Q: The target is an acyl carrier protein from Saccharomonospora, and its most distinctive residue is the serine, set between an aspartate and a leucine, where such proteins carry their phosphopantetheine arm.

The target sequence is MTTFGLEDLKRLLTSDSNTGDGSEITESSLTDEFTELGYDSLALLELVSKVEREFGIKLPDDALENMLTPKSTVDYISARIAEKEENRT

The starting binder, an 88-residue minibinder, is SSAALAAASTPAERRAFLRRQRNLVRRAGRLLREERERAEARPGATPEDVARHVERTLRLIRLALLLAPGGLFSPEEADRVVRRLARQ

The predicted pose of the binder on its target:
């Protein structure tokens, strides 16, 4: 069963671009906005691309509007992965 | 945006604003090229499949530009950037 959690988010945000200025994401920063943590909208778009590649899903065109905090991002992407698994049956 | 740029109070603030704009446009262009190349590399991908993926990527780029803090791009400016990228 494929899931998406905080460790996946942290790994993908730091993998290969725009990672030098962002604060480490921890349990205590889950509800802070990404802009407060030093991540801009392009870093989030790059995250969308990485999630789609790794998990084999396609996020909706308005995905970024649902990805303002680490918590909302984990919840949102987890729900999209769960939807894909249900649709396979 | 032109309005946000006009409100910048010092030459240094104006330069930083323009630098942030250029940085985002450059990164968006790189992302678009990478996504086009990935779509083209898929076995069996048609030109229509690639175009659809590129158009979707451009819509996501437009949203990312509009979400940039401090009014960095107006909707009109975001549209101009997206149109320019689409011609590449």
């Amino acid at each position: 069963m494929t899931t998406f959690g905080l460790e996946d988010l942290k790994r993908l945000l730091t993998s290969d671009s725009n990672t030098g200025d962002g604060s480490e994401i921890t349990e205590s920063s889950l509800t802070d906005e990404f802009t407060e943590l030093g991540y801009d909208s392009l870093a989030l778009l790059e995250l969308v691309s990485k999630v789609e590649r790794e998990f084999g899903i396609k996020l909706p065109d308005d995905a970024l509007e649902n990805m303002l905090t680490p918590k909302s991002t984990v919840d949102y992407i987890s729900a999209r992965i769960a939807e894909k698994e249900e649709n396979r049956t | 945006s032109s309005a946000a740029l006009a409100a910048a109070s010092t030459p240094a603030e104006r330069r930083a604003f323009l630098r942030r704009q250029r940085n985002l446009v450059r990164r968006a262009g790189r992302l678009l090229r990478e996504e086009r190349e990935r779509a083209e590399a898929r076995p069996g991908a048609t030109p229509e499949d690639v175009a659809r993926h590129v158009e979707r990527t451009l819509r996501l780029i437009r949203l990312a530009l509009l979400l940039a803090p401090g009014g960095l791009f107006s909707p009109e400016e975001a549209d101009r950037v997206v149109r320019r990228l689409a011609r590449q």

How does one meet the other?

A: Every structure and every change in binding here is computed, with nothing measured. That serine is the target's S41. The binder lays its second and third helices beside it, covering the target's L42 and L45 and pairing arginines with the acidic residues around them. This design is the first reference, and each step mutates the best design so far.

Q: Does the R27->M variant hold on to the target more tightly?

A: Seemingly not; its predicted grip loosens drastically. R27, on the binder's second helix, forms a salt bridge with target D40 and lies against target L42. With methionine, the model finds no reliable placement for the binder. Methionine is long but uncharged, which suggests that the charge pair matters.

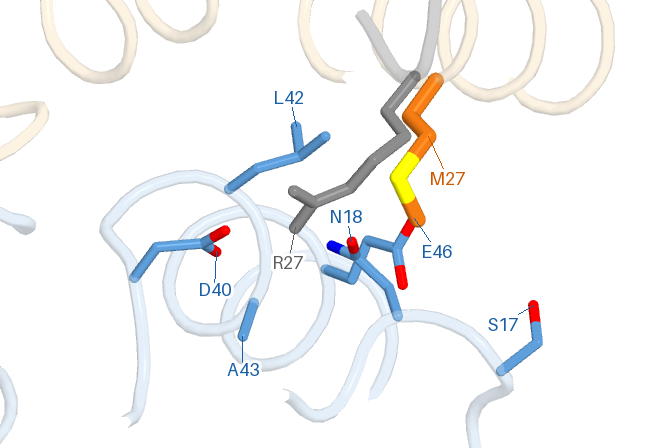
R27->M near target D40 and L42, with the old side chain in gray, the new one in orange and target residues in blue. Only one of the repeated predictions is pictured each time, with dashes for its possible hydrogen bonds; the text counts only contacts that most of the models share.

Q: Does A41->R/I61->M enhance binding?

A: Yes, it is predicted to, and it becomes the reference. Binder position 41 makes no lasting contact either way. On the third helix, M61 rests on target L45 as isoleucine does, and binder L31 now also reaches target E46. Flexible methionine may fit the leucine better, but the mutations come together, so neither can take the credit.

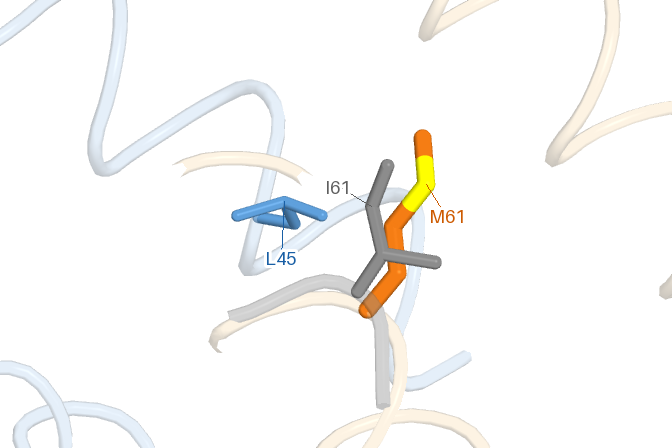
I61->M beside target L45.

Q: Would L31->F likely compromise the binder's hold?

A: Unlikely; the predicted hold tightens, and F31 is carried forward. Leucine at this second-helix position touches target L45 and E46. Phenylalanine keeps both and extends to S49, so the larger ring probably covers more of that target helix.

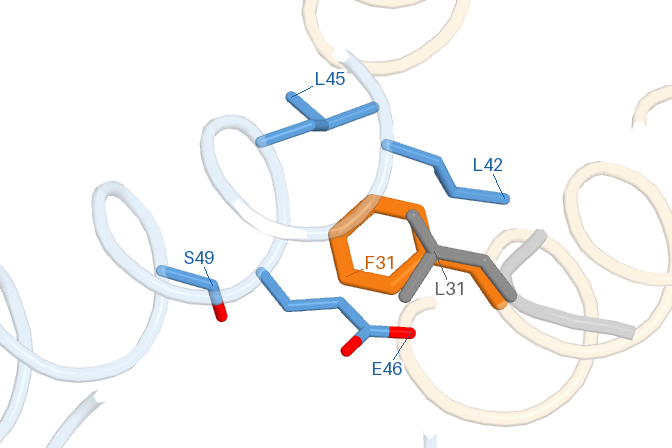
L31->F among target L42, L45, E46 and S49.

Q: Does S74->D/A86->G give a tighter grip?

A: Seemingly not; the computed grip stays similar, and the reference stands. Binder position 74 is in a loop and 86 is on the fourth helix, and neither engages the target before or after.

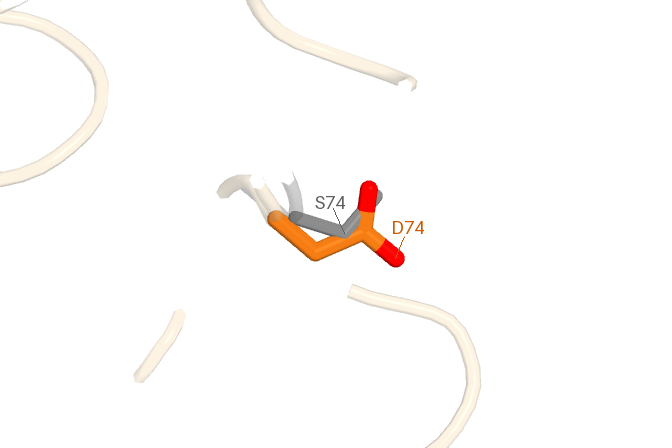
S74->D, with no target residue near enough to draw.

Q: Does F31->L/E37->R enhance binding?

A: No, it reduces predicted binding. Leucine still meets target L45 and E46 but gives up S49, and a new contact between binder A28 and target L42 does not make up for it. Binder position 37 stays clear of the target. Since this undoes the earlier gain at 31, losing the ring is the likely cause.

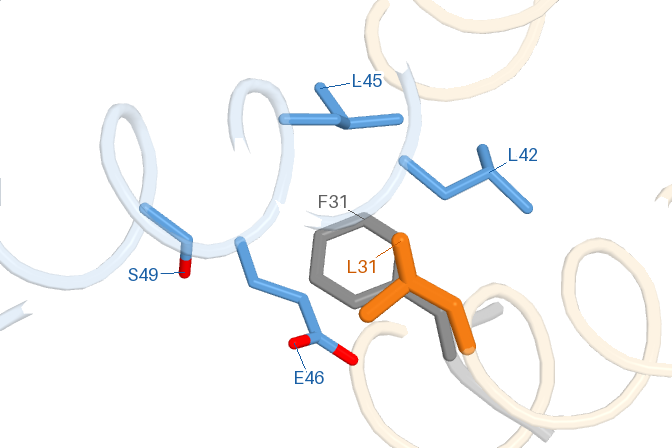
F31->L beside target L45, E46 and S49.

Q: Would F31->R/A64->N compromise the hold?

A: Yes, severely, by prediction, and no dependable pose emerges. In the reference, F31 covers target L45, E46 and S49, while A64, on the third helix, nestles against target S41 and L45 and hydrogen-bonds to S41 through its backbone. Putting a charge over the leucine or crowding the serine could each be responsible.

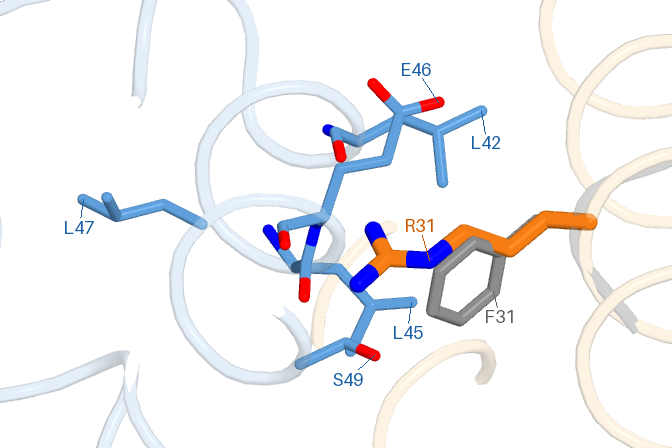
F31->R laid onto the earlier design's pose, near target L45, E46 and S49.

Q: Does the R30->W/R56->K variant hold on more tightly?

A: Seemingly not; the modelled grip is far looser. R56, on the binder's third helix, forms a salt bridge with target E52, hydrogen-bonds to the backbone of target L59 and leans on target K58 despite their like charges. Lysine keeps the bridge and the bond but no longer lies against K58. Binder position 30 has no stable contact either way. Arginine's longer, flatter tip may matter, though these contacts hardly explain so large a drop, and the tryptophan may contribute.

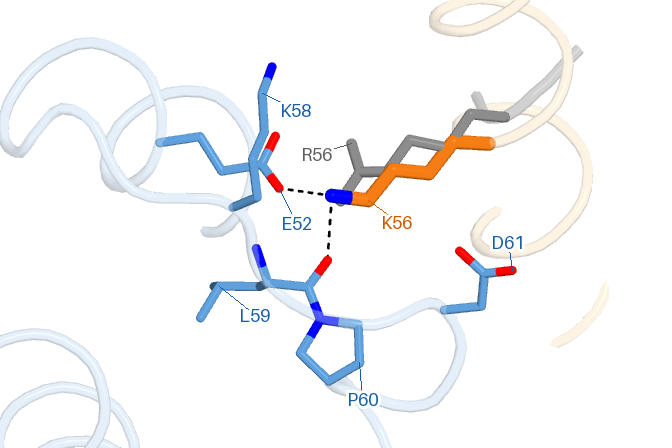
R56->K near target E52, K58 and L59.

Q: Does R27->L/P69->H enhance binding?

A: No, predicted binding falls sharply, and the model cannot settle on a pose. Leucine cannot replace the salt bridge from R27 to target D40, and the binder also loses the loop proline that rests on target T35. Removing R27 alone is already very costly, so this says little about histidine.

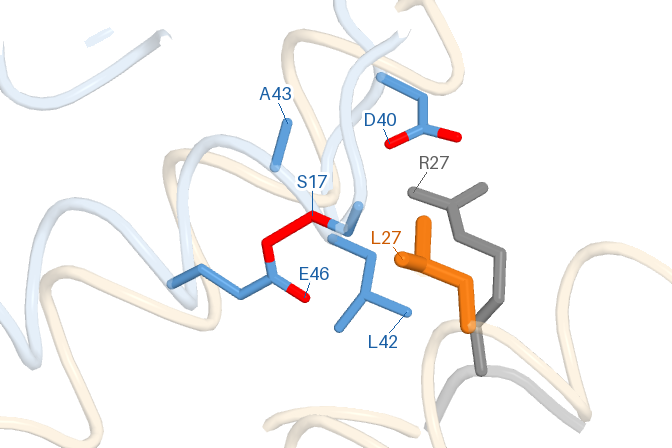
R27->L laid onto the earlier design's pose, near target D40 and L42.

Q: Would P75->E compromise the hold?

A: Unlikely; the predicted hold stays about the same, and the mutation is not kept. This position on the binder's fourth helix is out of contact, so the new charge has no target partner.

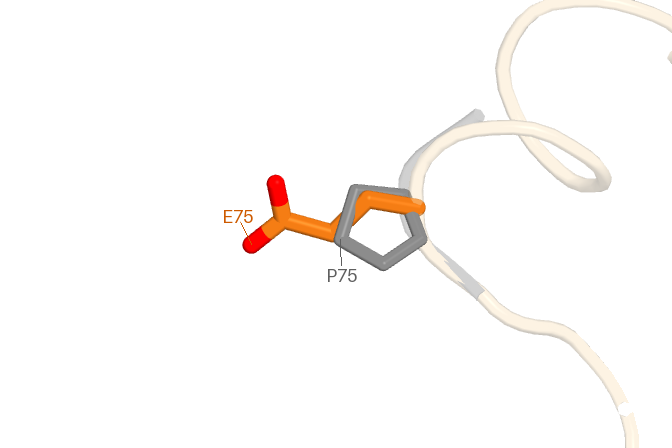
P75->E, with no target residue within drawing range.

Q: Does R38->I/L65->N tighten the grip?

A: Seemingly not; the predicted grip loosens. R38, on the binder's second helix, lies against target R53, and isoleucine keeps that contact without the like charge. On the third helix, L65 grazes target S41, whereas asparagine does not. Binder L63 also shifts from target D62, L64 and E65 to D61. A disturbance of the third helix may outweigh any relief from repulsion, but the two effects cannot be separated.

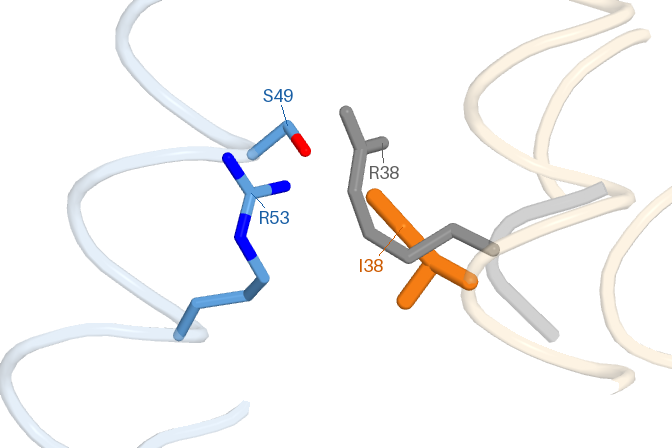
R38->I near target S49 and R53.

Q: Does A28->H/F31->N enhance binding?

A: No, it greatly reduces predicted binding and leaves no trustworthy pose. Binder A28 only brushes target L42, and histidine may be too bulky there. Asparagine replaces the ring over target L45, E46 and S49 with a short polar group. As with arginine at 31, poor cover for the leucine is plausible, though again a second mutation shares the blame.

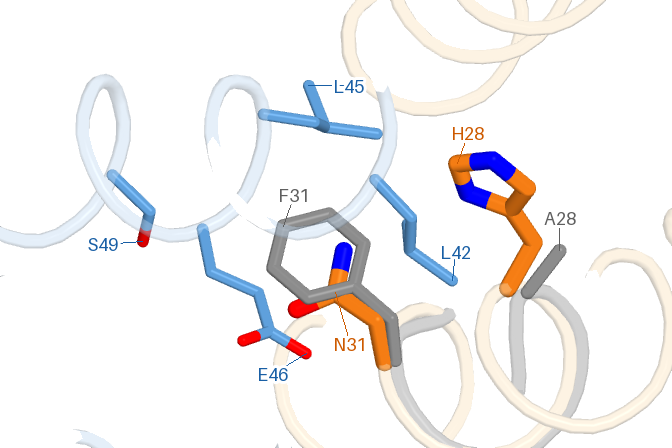
F31->N and A28->H laid onto the earlier design's pose, near target L42, L45, E46 and S49.

Q: Would A12->E compromise the hold?

A: Unlikely; the computed hold barely moves, so the reference stays. Position 12 is at the start of the binder's second helix, where neither side chain engages the target.

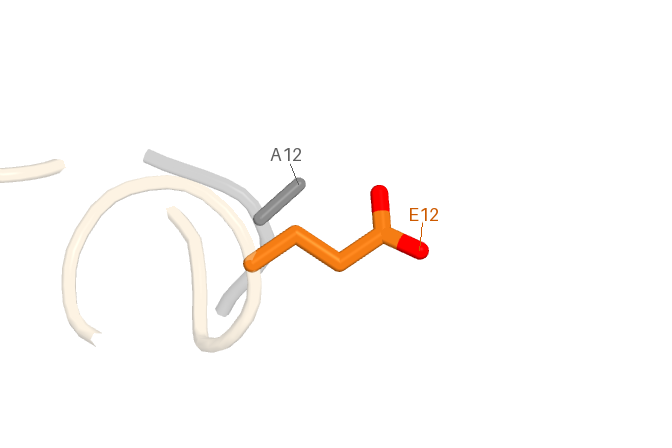
A12->E, with no target residue close enough to show.

Q: Does the L24->F/L63->Y variant hold on more tightly?

A: Seemingly yes; the predicted grip improves, making this the reference. On the second helix, F24 sits on target L42 as leucine does. On the third, Y63 keeps target D62 and E65 and trades L64 for D61. Binder P69 also gains contact with target D40. A broader ring may suit L42, and tyrosine's polar tip may suit the acidic patch, but the gain belongs to the pair.

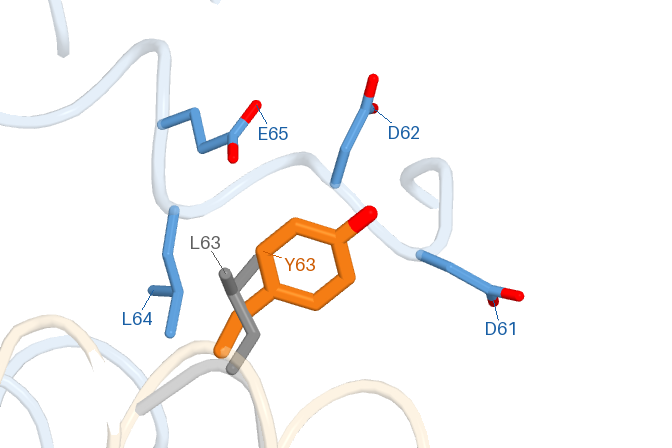
L63->Y beside target D61, D62, L64 and E65.

Q: Does A28->V/R56->A enhance binding?

A: No, predicted binding drops steeply. V28, like alanine, just skims target L42. A56 loses the salt bridge to target E52 and the hydrogen bond to the L59 backbone, and only grazes K58. Binder F31 picks up target L42, while P69 leaves target T35. The lost arginine is the likelier cause, consistent with the lysine variant, though neither tests position 56 alone.

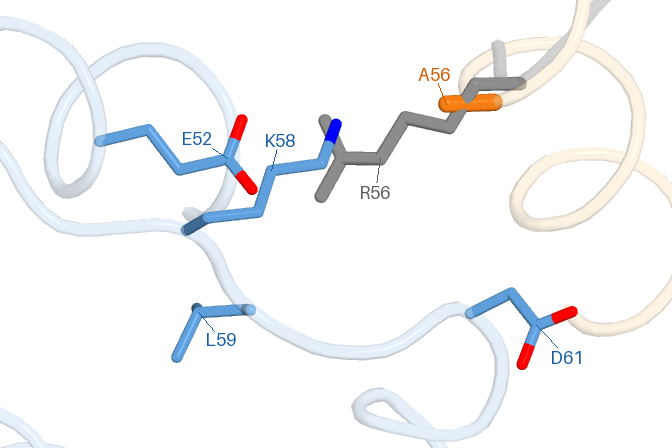
R56->A near target E52, K58 and L59.

Q: Would F24->Y/F31->M compromise the hold?

A: Unlikely; the predicted hold stays about the same, and the reference is retained. Y24 keeps target L42, reaches D40, and hydrogen-bonds to S41 and to the backbone of S41 and L42. M31 keeps target L45 and E46 but swaps S49 for L42, and binder P69 leaves target T35. Gains and losses may cancel, or both mutations may be neutral. Added hydrogen bonds need not mean an advantage, since polar groups must shed water to form them.

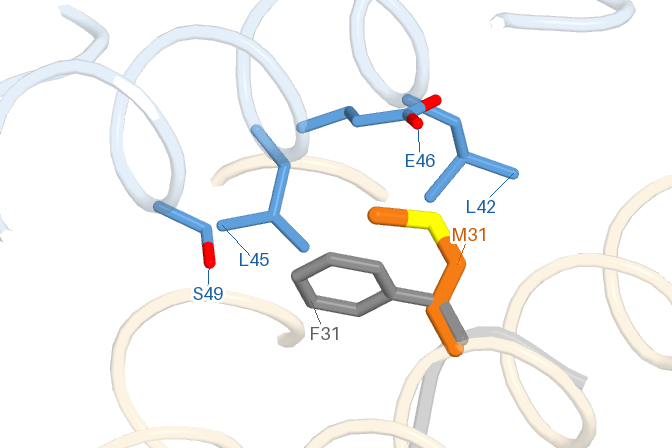
F31->M among target L42, L45, E46 and S49.

Q: Does R27->V/A64->T give a tighter grip?

A: Seemingly not; the predicted grip is much weaker, with no convincing pose. Valine cannot pair with target D40, and branched threonine may crowd target S41 where alanine fits closely. Losing R27 could be enough by itself, so the cost of threonine is uncertain.

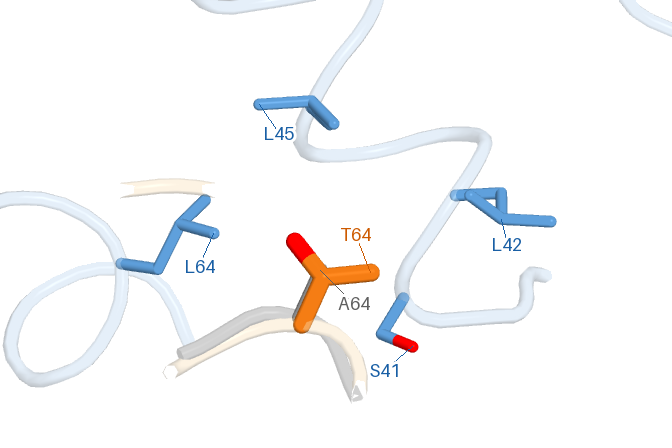
A64->T near target S41, L42, L45 and L64.

Q: Does Q21->R enhance binding?

A: No, predicted binding is essentially unaltered, and the mutation is dropped. Neither residue at this second-helix position makes a lasting contact. Extra positive charge seems to offer little without an acidic partner in reach.

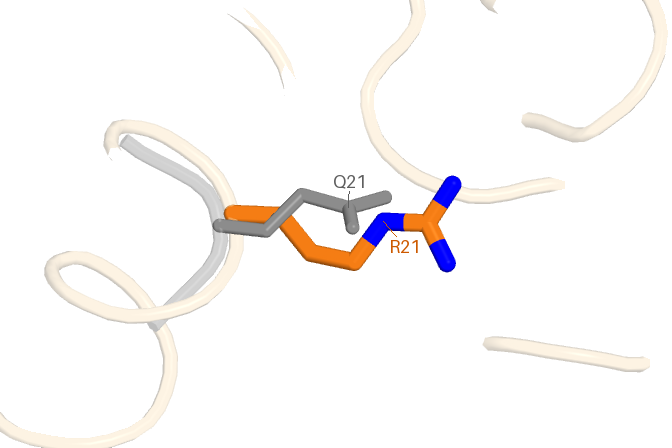
Q21->R, with no target residue near enough to appear.

Q: Would R27->E compromise the hold?

A: Yes, it is predicted to compromise it badly. Glutamate loses the salt bridge, brings a negative charge toward target D40 and scarcely reaches L42. Binder Y63 gains target L64, to no evident benefit. Like methionine, leucine and valine, glutamate lacks the positive charge that this spot appears to need.

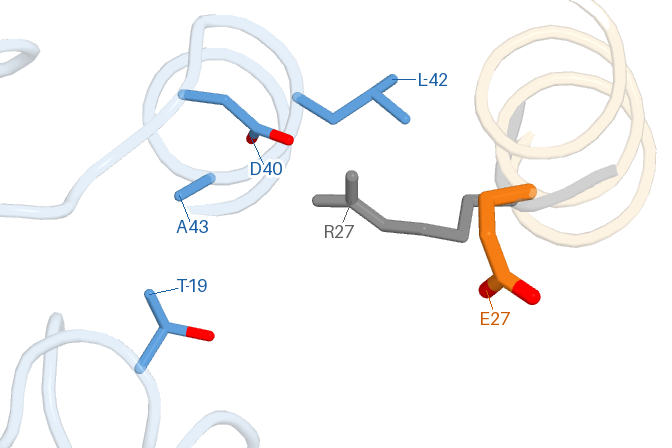
R27->E near target D40 and L42.

Q: Which design comes out best overall?

A: The one carrying L24->F/L31->F/A41->R/I61->M/L63->Y. It is predicted to bind far better than the start, and its modelled interface is confident.

Its sequence is SSAALAAASTPAERRAFLRRQRNFVRRAGRFLREERERAERRPGATPEDVARHVERTLRLMRYALLLAPGGLFSPEEADRVVRRLARQ

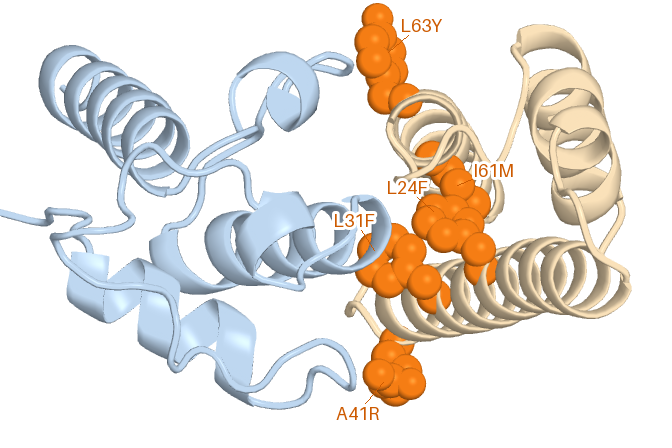
The final complex, with the target in pale blue, the binder in pale orange and the side chains that differ from the start as orange spheres.

Q: What does this target want from a binder?

A: The predictions favor a hydrophobic center with well-placed arginines around it. Binder F24, F31, L60 and M61 cover target L42 and L45. Phenylalanine at 31 is the one gain shown by a single mutation, although methionine there is tolerated alongside Y24. Binder R27 pairs with target D40 and has the firmest support, while R56 reaches target E52 and the L59 backbone. At the rim, binder R59 and Y63 meet the acidic stretch around target D61, and binder E35 meets target S49 and R53. Small A64 fits against target S41.

The predictions argue against replacing R27 and, less cleanly because those mutations come in pairs, against replacing R56, putting polar residues at 31 or enlarging A64. Changing only positions that do not touch the target brings no predicted gain.